The site on this target, a histidine kinase from Pleurocapsales, posed a mixed chemical problem. Its helices and loops placed aromatic rings beside acidic side chains and free backbone groups, so a binder had to cover nonpolar surface while accommodating polar atoms. All structures and binding outcomes described here were computed, not measured.

Target sequence: MKEAIQWWYQKKLRQWSSEANLIREQLLQESFAMRRSLELSSIESDKLTAHHQKYVERLENFHSSLKQLSDRLDPPYLNEGLPFALQYSVERWRERLPESQFKLNLPPFWQQKSSTDDFMVFSILEDLLNIQKTNTLSNNLIAIDLEQNLFISKFDRQLKVMFVGEKATNSRLDSDRVEEDTNGNRQELQYLQQIFEGLTSGSCKNISGENSDLWLFEW

Starting design, a 69-residue minibinder: MSLKEVIEEAIEEAIEIIKELGLEKVSVPVKFGDLRIAIKSRIDENGDIYFKVRIYDDHGREILEEEIN

Co-folded model of the target and the binder:
């Protein structure tokens, strides 16, 4: 079972990477060429400048959306090692959650043993962050600590993700809605644990405190 | 300090442990201004370690790739 799931997942990774490359090489290049053509046309015609600039803005938004899609299908830097991918990802998260503080600690050296495991860990971290952003209020500290011990061959990699701050409580009077949201998120977090342990043969632990929530991944 | 010197210093810090353990695909991430430098160890046919260096801008675009022996 583990081998079949890993084979299927690696097949999906190759498919996603191929689609992301098509977007980057064909669609982004085509949209850039259209933007440049419109910019040159606007220089030649003053009367249409406002219309052309609005159209250029629409193309810029389209280009940005394609780049975001490409980045989701094939995360930048992941082939260079998990620390590079995490550094880029955290920079994007800081932009999406400007009220949260992100602390990132990366190992100075990273041996990539399995690109499938690196992608799985990256994907689980992204999912964990997406789930937890709906559970937390502003002013949270999110600490991400990646380590690797190059001197051992088993369980040499560790990811710690700590969320510090008061847990979000919907202050609305609808307690049924709050309970339903909490149950949905708790189920997804249980799925993340099961997926991580099943696919990596590592361990995933969650230690919850009153003002903190620690996730520990070892593989 | 120049970009070349930064890269060479990062390799120097890593090389002893990588050679002792015979490791390939060890990344040594380096930041230089707005550049992101990925240095990764490789092993040739003779068992000798060399490094591949890729340089990216802050938007993830590759602008240079070289090998260092």
């Amino acid at each position: 079972m583990k081998e079949a799931i890993q084979w299927w997942y690696q097949k999906k990774l190759r498919q996603w990477s191929s689609e992301a490359n098509l977007i980057r090489e064909q669609l982004l290049q085509e949209s850039f060429a259209m933007r440049r053509s419109l910019e040159l046309s606007s220089i030649e015609s003053d009367k249409l400048t406002a219309h052309h600039q609005k159209y250029v803005e629409r193309l810029e938004n389209f280009h940005s959306s394609l780049k975001q899609l490409s980045d989701r299908l094939d995360p930048p830097y992941l082939n260079e090692g998990l620390p590079f991918a995490l550094q880029y990802s955290v920079e994007r998260w800081r932009e999406r959650l400007p009220e949260s503080q992100f602390k990132l600690n990366l190992p100075p050296f990273w041996q990539q043993k399995s690109s499938t495991d690196d992608f799985m860990v990256f994907s689980i971290l992204e999912d964990l962050l997406n789930i937890q952003k709906t559970n937390t209020l502003s002013n949270n500290l999110i600490a991400i600590d990646l380590e690797q011990n190059l001197f051992i061959s088993k369980f040499d990699r560790q990811l710690k993700v700590m969320f510090v701050g008061e847990k979000a409580t919907n202050s609305r009077l609808d307690s049924d809605r709050v309970e339903e949201d909490t149950n949905g998120n708790r189920q997804e977090l249980q799925y993340l644990q099961q997926i991580f342990e099943g696919l990596t043969s590592g361990s995933c632990k969650n230690i919850s405190g009153e003002n903190s929530d620690l996730w520990l991944f070892e593989w | 300090m120049s970009l070349k010197e930064v890269i060479e210093e990062a390799i120097e810090e890593a090389i002893e442990i990588i050679k002792e353990l015979g490791l390939e695909k060890v990344s040594v991430p380096v930041k230089f201004g707005d550049l992101r430098i990925a240095i990764k160890s490789r092993i040739d046919e003779n068992g000798d370690i060399y490094f591949k260096v890729r340089i990216y801008d802050d938007h993830g675009r590759e602008i240079l790739e070289e090998e260092i022996n």

Every swap was made in the binder.

## Trial 1: Positions 17, 23, 24 and 56

The variant combining p.Ile17Trp, p.Leu23Tyr, p.Glu24Phe and p.Tyr56Phe was predicted to be strongly affinity-lowering. Binder Leu23 had rested against target Gln111 and Leu150, while Ile17 and Glu24 only grazed the target. Phenylalanine lacks the hydroxyl with which binder Tyr56 had hydrogen-bonded to target Glu80. No reliable complex emerged, and no single swap could be blamed.

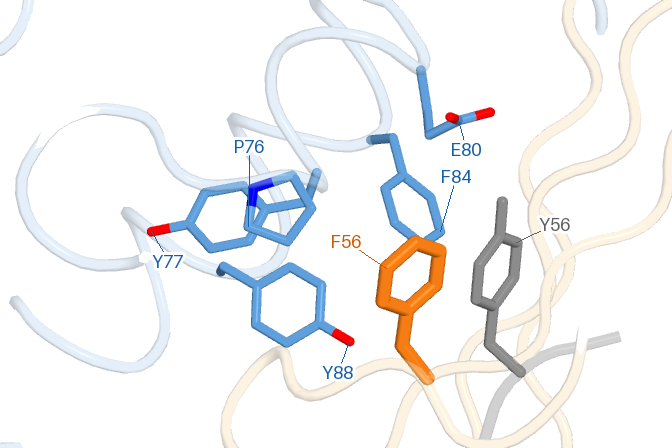
The p.Tyr56Phe swap, with the old side chain in gray, the new one in orange, and target residues including Tyr77, Glu80 and Phe84 in blue. Here and below, any dashes link polar atoms that lie close in one sampled model; the discussion ignores those that don't recur across predictions.

## Trial 2: Position 27

The swap p.Ser27Val improved predicted binding and was carried forward. Both residues, in the binder's first strand, formed a backbone-to-backbone hydrogen bond with target Trp110, so the contacts did not explain the gain. Valine's beta-branched side chain favors extended backbones and may have steadied this pairing.

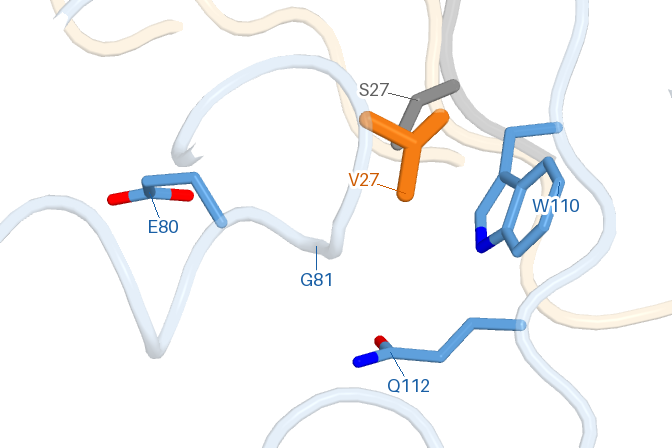
The p.Ser27Val swap beside target Trp110 and Gln112.

## Trial 3: Position 23

After p.Leu23Met, the binder was predicted to bind more loosely. Leucine in this binder loop had contacted target Gln111 and Leu150, but with methionine the binder could not be placed dependably. Methionine is also nonpolar, so leucine's branched shape may have mattered.

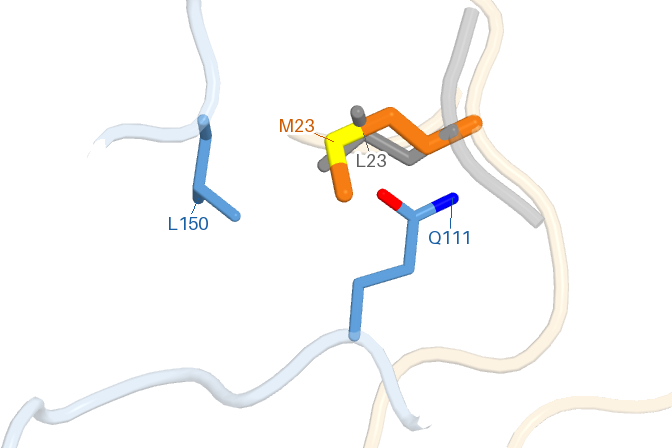
The p.Leu23Met swap beside target Gln111 and Leu150.

## Trial 4: Position 14

In terms of predicted binding, p.Ala14Val was a large step backward from the best design so far. Ala14, on the binder's first helix, had lain against target Phe109, whereas the valine variant had no well-defined binding mode. Branching close to the backbone suits helices poorly and may also have crowded the ring.

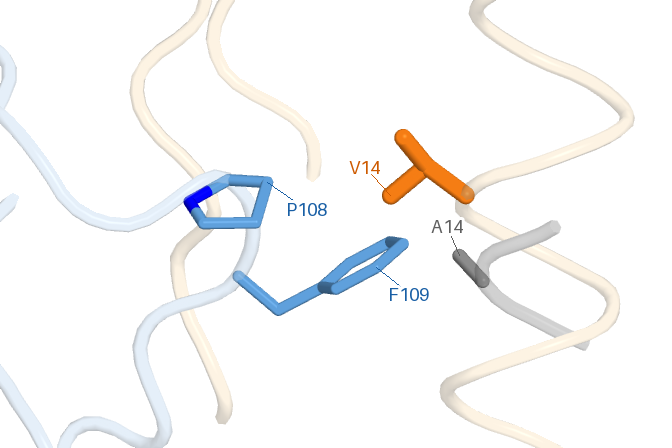
The p.Ala14Val variant laid onto the earlier design's pose, near target Pro108 and Phe109.

## Trial 5: Position 21

As a variant of the best design so far, p.Leu21Glu was predicted to be a much weaker binder. Leu21, on the same helix, had covered target Leu150 and Phe151. Glutamate left the complex uncertain, plausibly because a carboxylate is costly to bury against nonpolar side chains.

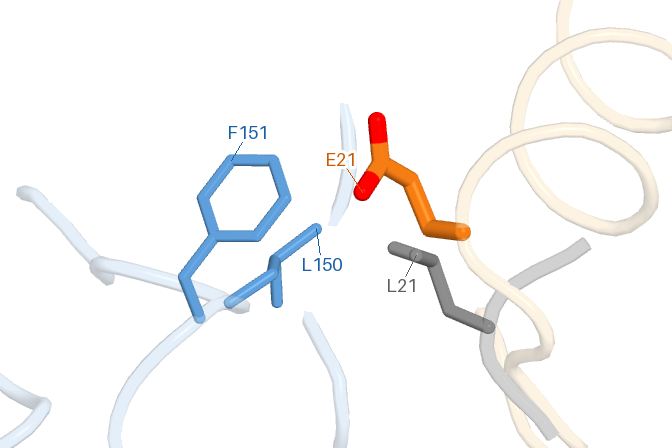
The p.Leu21Glu swap beside target Leu150 and Phe151.

## Trial 6: Position 60

Variant p.Gly60Phe was predicted to be strongly affinity-enhancing and became the best design so far. Glycine in this binder loop had only brushed target Pro76 and Tyr88. Phenylalanine nestled against target Tyr77, Phe84, Gln87, Tyr88 and Glu91, and its backbone hydrogen-bonded to Tyr77. The ring probably filled an aromatic-rich space that glycine had left vacant.

Elsewhere, binder Val27 gained side-chain contact with target Trp110, and binder Pro29 reached target Pro83 and Leu106. Binder Tyr56 no longer leaned on target Glu80.

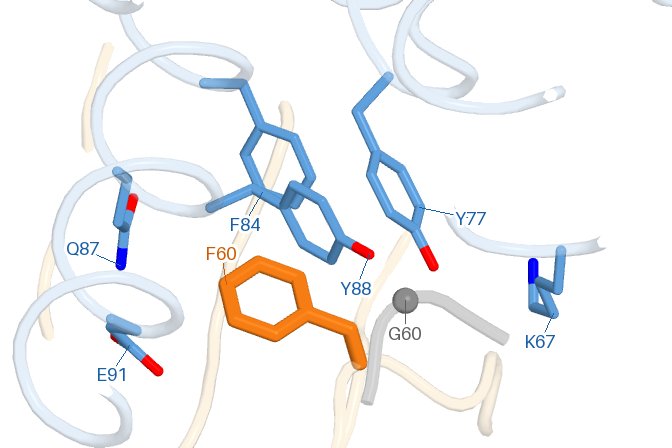
The p.Gly60Phe swap among target Tyr77, Phe84, Gln87, Tyr88 and Glu91.

## Trial 7: Positions 21, 38, 56 and 60

Together, p.Leu21Phe, p.Ala38Ile, p.Tyr56Phe and p.Phe60Leu greatly weakened predicted binding. The swaps enlarged the binder residues facing target Leu150 and Phe151 (position 21) and Glu80 and Phe84 (position 38). They also removed the Tyr56 hydroxyl and the Phe60 ring. No trustworthy arrangement was found, and the individual effects could not be separated.

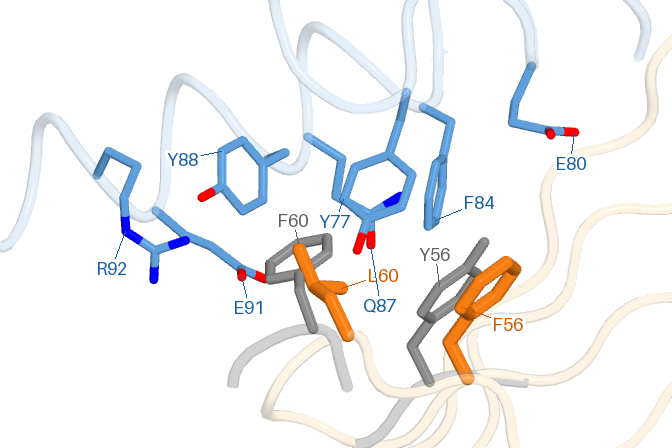
The p.Phe60Leu and p.Tyr56Phe swaps near target Tyr77, Glu80, Phe84 and Tyr88.

## Trial 8: Position 26

After p.Val26Trp, the binder was expected to bind far more loosely. Val26, in the binder's first strand, had sat against target Phe109, and tryptophan additionally reached target Trp110, Gln111 and Leu150. However, binder Leu21, Leu23 and Pro29 lost contact with target Phe151, Leu150 and Leu106, respectively. The bulky indole may have displaced its neighbors.

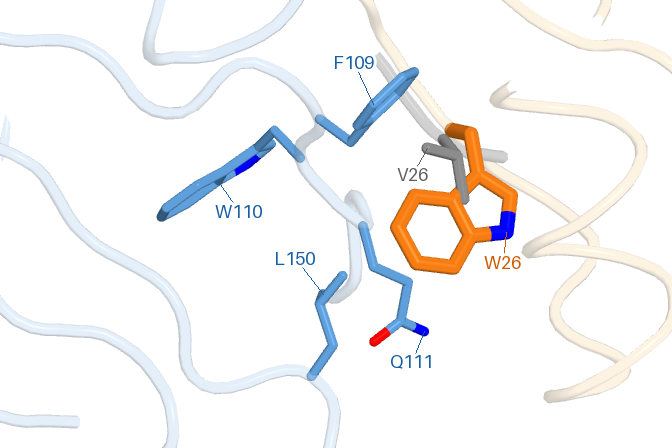
The p.Val26Trp swap among target Phe109, Trp110, Gln111 and Leu150.

## Trial 9: Positions 17, 21, 58 and 60

The combination of p.Ile17Val, p.Leu21Trp, p.Asp58Ser and p.Phe60His was a major setback in predicted binding. Binder positions 17 and 21 kept their partners, and position 58 lost only a marginal contact with target Glu91. Binder His60 added a hydrogen bond to target Tyr77 and still met Tyr88, but lost Phe84, Gln87 and Glu91. Binder Val27 and Pro29 also lost packing. The smaller, more polar ring was a plausible cause, although it was not tested alone.

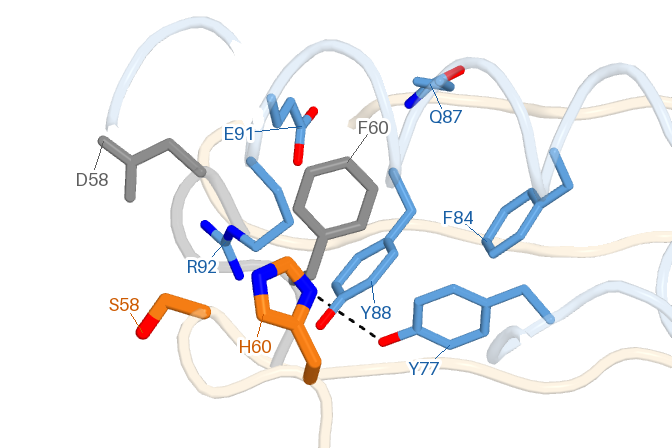
The p.Phe60His and p.Asp58Ser swaps near target Tyr77, Phe84, Tyr88 and Glu91.

## Trial 10: Position 28

Relative to the best design so far, p.Val28Ser was predicted to be a far weaker binder. Like valine, serine in this strand touched target Phe109, and it added a hydrogen bond to the backbone of target Pro108. Binder Ile18 replaced Glu13 against Phe109, while binder Lys40 lost its salt bridge to target Glu80. The new hydrogen bond apparently could not compensate for reduced nonpolar cover on the ring.

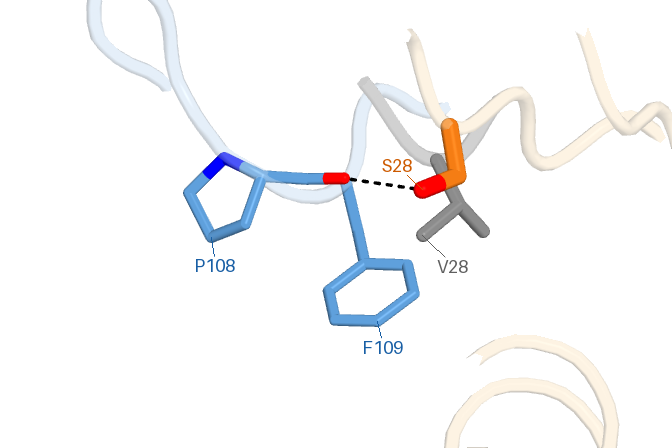
The p.Val28Ser swap beside target Pro108 and Phe109.

## Trial 11: Position 26

Variant p.Val26Ala was predicted to be strongly affinity-lowering. Alanine lost valine's contact with target Phe109 and only skimmed target Trp110 and Gln111. Binder Ile18 again replaced Glu13 against Phe109, suggesting that a lone methyl left a gap around which the interface shifted.

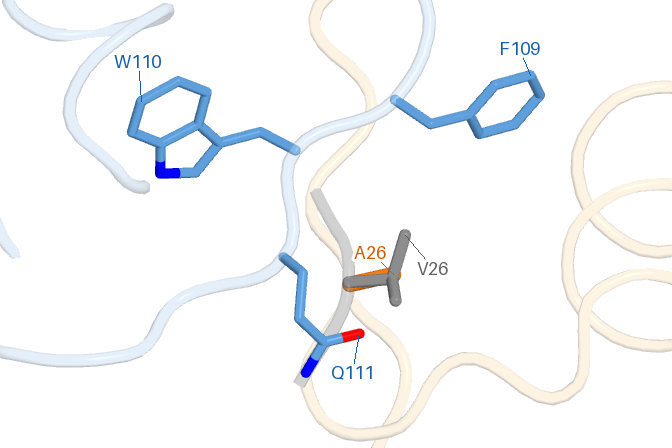
The p.Val26Ala swap near target Phe109, Trp110 and Gln111.

## Trial 12: Position 26

The swap p.Val26Phe sharply weakened predicted binding. Phenylalanine kept valine's contact with target Phe109 and added Gln111 and Leu150, while binder Pro29 lost target Leu106. These contacts alone did not explain so large a drop. With the tryptophan and alanine results, however, they suggested a space suited to valine's size and shape.

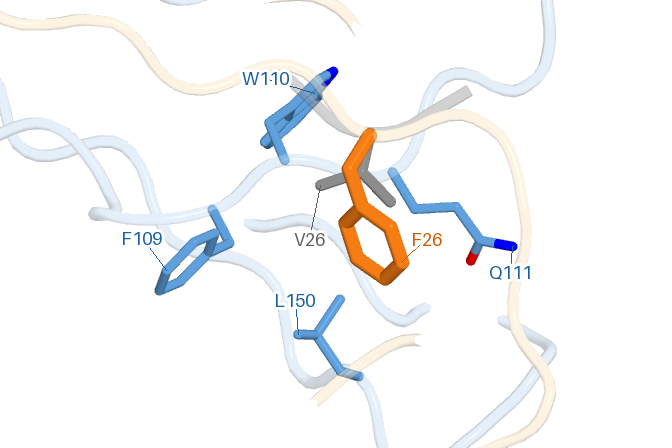
The p.Val26Phe swap among target Phe109, Gln111 and Leu150.

## Trial 13: Position 27

After p.Val27Leu, the binder was predicted to bind much less tightly. Leucine retained valine's contacts with target Pro83 and Trp110, including the backbone hydrogen bond, and added Gly81 and Gln112. Across the interface, binder Tyr56 and Phe60 both lost target Tyr77. The longer side chain may have tilted the binder, and, like serine, it lacked valine's beta branch.

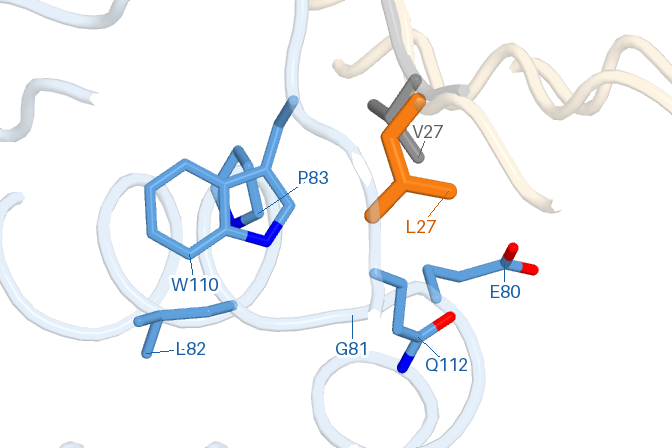
The p.Val27Leu swap among target Gly81, Pro83, Trp110 and Gln112.

## Trial 14: Positions 36, 38, 54 and 61

In terms of predicted binding, the set p.Arg36Tyr, p.Ala38Val, p.Arg54Lys and p.Arg61Asn was an improvement over the best design so far, and all four were carried forward. In the binder's second strand, Tyr36 gave up arginine's salt bridge to target Glu91 and lay against target Phe84 and Gln87. Binder Val38 kept alanine's contact with Phe84 but not with Glu80.

In the third strand, binder Lys54 preserved the salt bridge to target Glu80 and also pressed against it. Position 61 made no persistent contact before or after, and binder Val27 and Pro29 lost some packing. Better nonpolar cover of target Phe84 may have helped, but no swap could be credited individually.

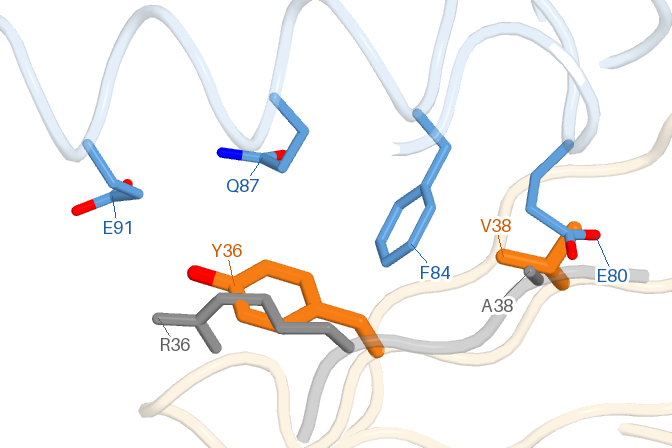
The p.Arg36Tyr and p.Ala38Val swaps near target Glu80, Phe84, Gln87 and Glu91.

## Trial 15: Position 26

As a variant of the updated design, p.Val26Ala was predicted to be a weaker binder, though by a smaller margin than before. This time alanine still touched target Phe109. Binder Ile18 and Leu23 also met that ring, while Glu13 left it and Leu23 lost target Leu150. The neighbors seemed to make up only partly for the missing bulk.

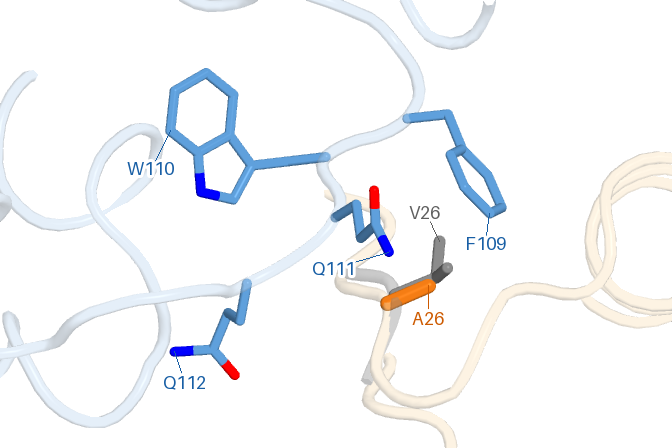
The p.Val26Ala swap near target Phe109, Trp110, Gln111 and Gln112.

## Trial 16: Position 14

Variant p.Ala14Arg was predicted to be affinity-lowering. Arginine kept alanine's contact with target Phe109 and hydrogen-bonded to the backbone of target Pro108. However, binder Glu13 and Val28 lost Phe109, and binder Lys40 lost its packing against target Glu80. As with valine, a side chain larger than alanine probably disturbed the fit around the ring.

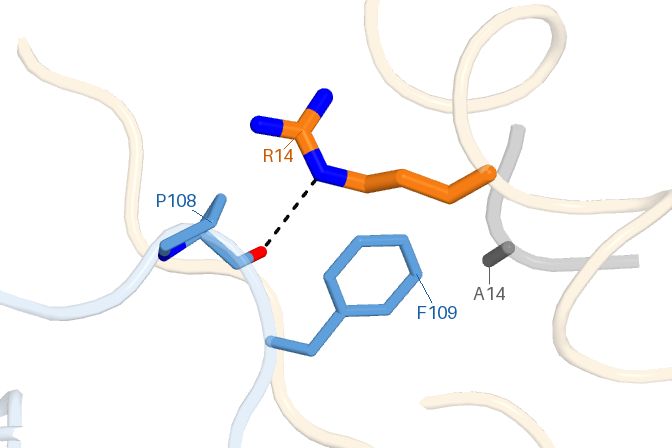
The p.Ala14Arg swap beside target Pro108 and Phe109.

## Trial 17: Position 10

The swap p.Ala10Val had essentially no effect on predicted binding and was not retained. Both residues, on the binder's first helix, lay at the fringe of target Phe109, although binder Pro29 regained target Leu106. The position was probably too peripheral for added bulk to matter.

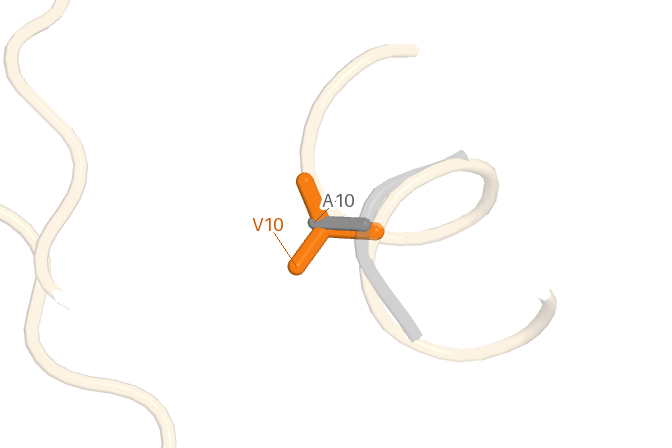
The p.Ala10Val swap, with no target residue close enough to be drawn.

## The final design

The best design overall came from trial 14 and carried p.Ser27Val, p.Arg36Tyr, p.Ala38Val, p.Arg54Lys, p.Gly60Phe and p.Arg61Asn. It was predicted to bind far better than the starting design, with a confidently modelled interface.

Final sequence: MSLKEVIEEAIEEAIEIIKELGLEKVVVPVKFGDLYIVIKSRIDENGDIYFKVKIYDDHFNEILEEEIN

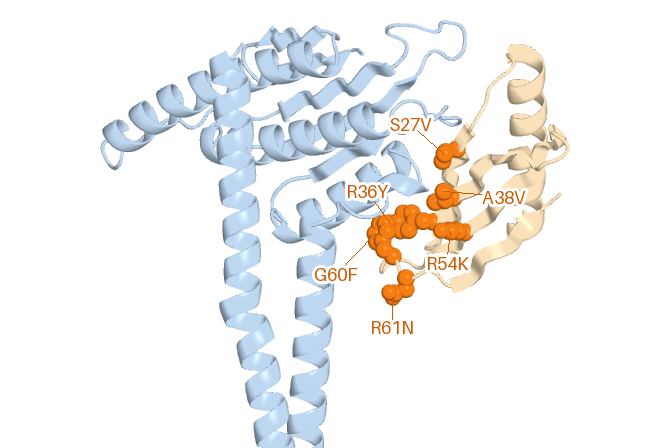
The final complex, with the target in pale blue, the binder in pale orange, and side chains that differ from the start as orange spheres.

## What the predictions favored

Around target Phe109, the predictions favored compact nonpolar binder residues: Ala14, Val26 and Val28. Beside target Leu150, they favored leucine at binder positions 21 and 23. Valine suited binder position 27, where the backbone paired with target Trp110.

On the target's helical side, they favored phenylalanine at binder position 60, among target Tyr77, Phe84 and Tyr88. Binder Tyr36, Val38 and Tyr56 covered target Phe84, and binder Lys40 and Lys54 supplied positive charge to target Glu80, although these residues were not tested individually.

The predictions disfavored charge at binder position 21, a small polar residue at 28, enlargement at 14, leucine at 27, and either alanine or an aromatic ring at 26. Extra contacts or hydrogen bonds generally did not help when they came at the expense of the surrounding fit.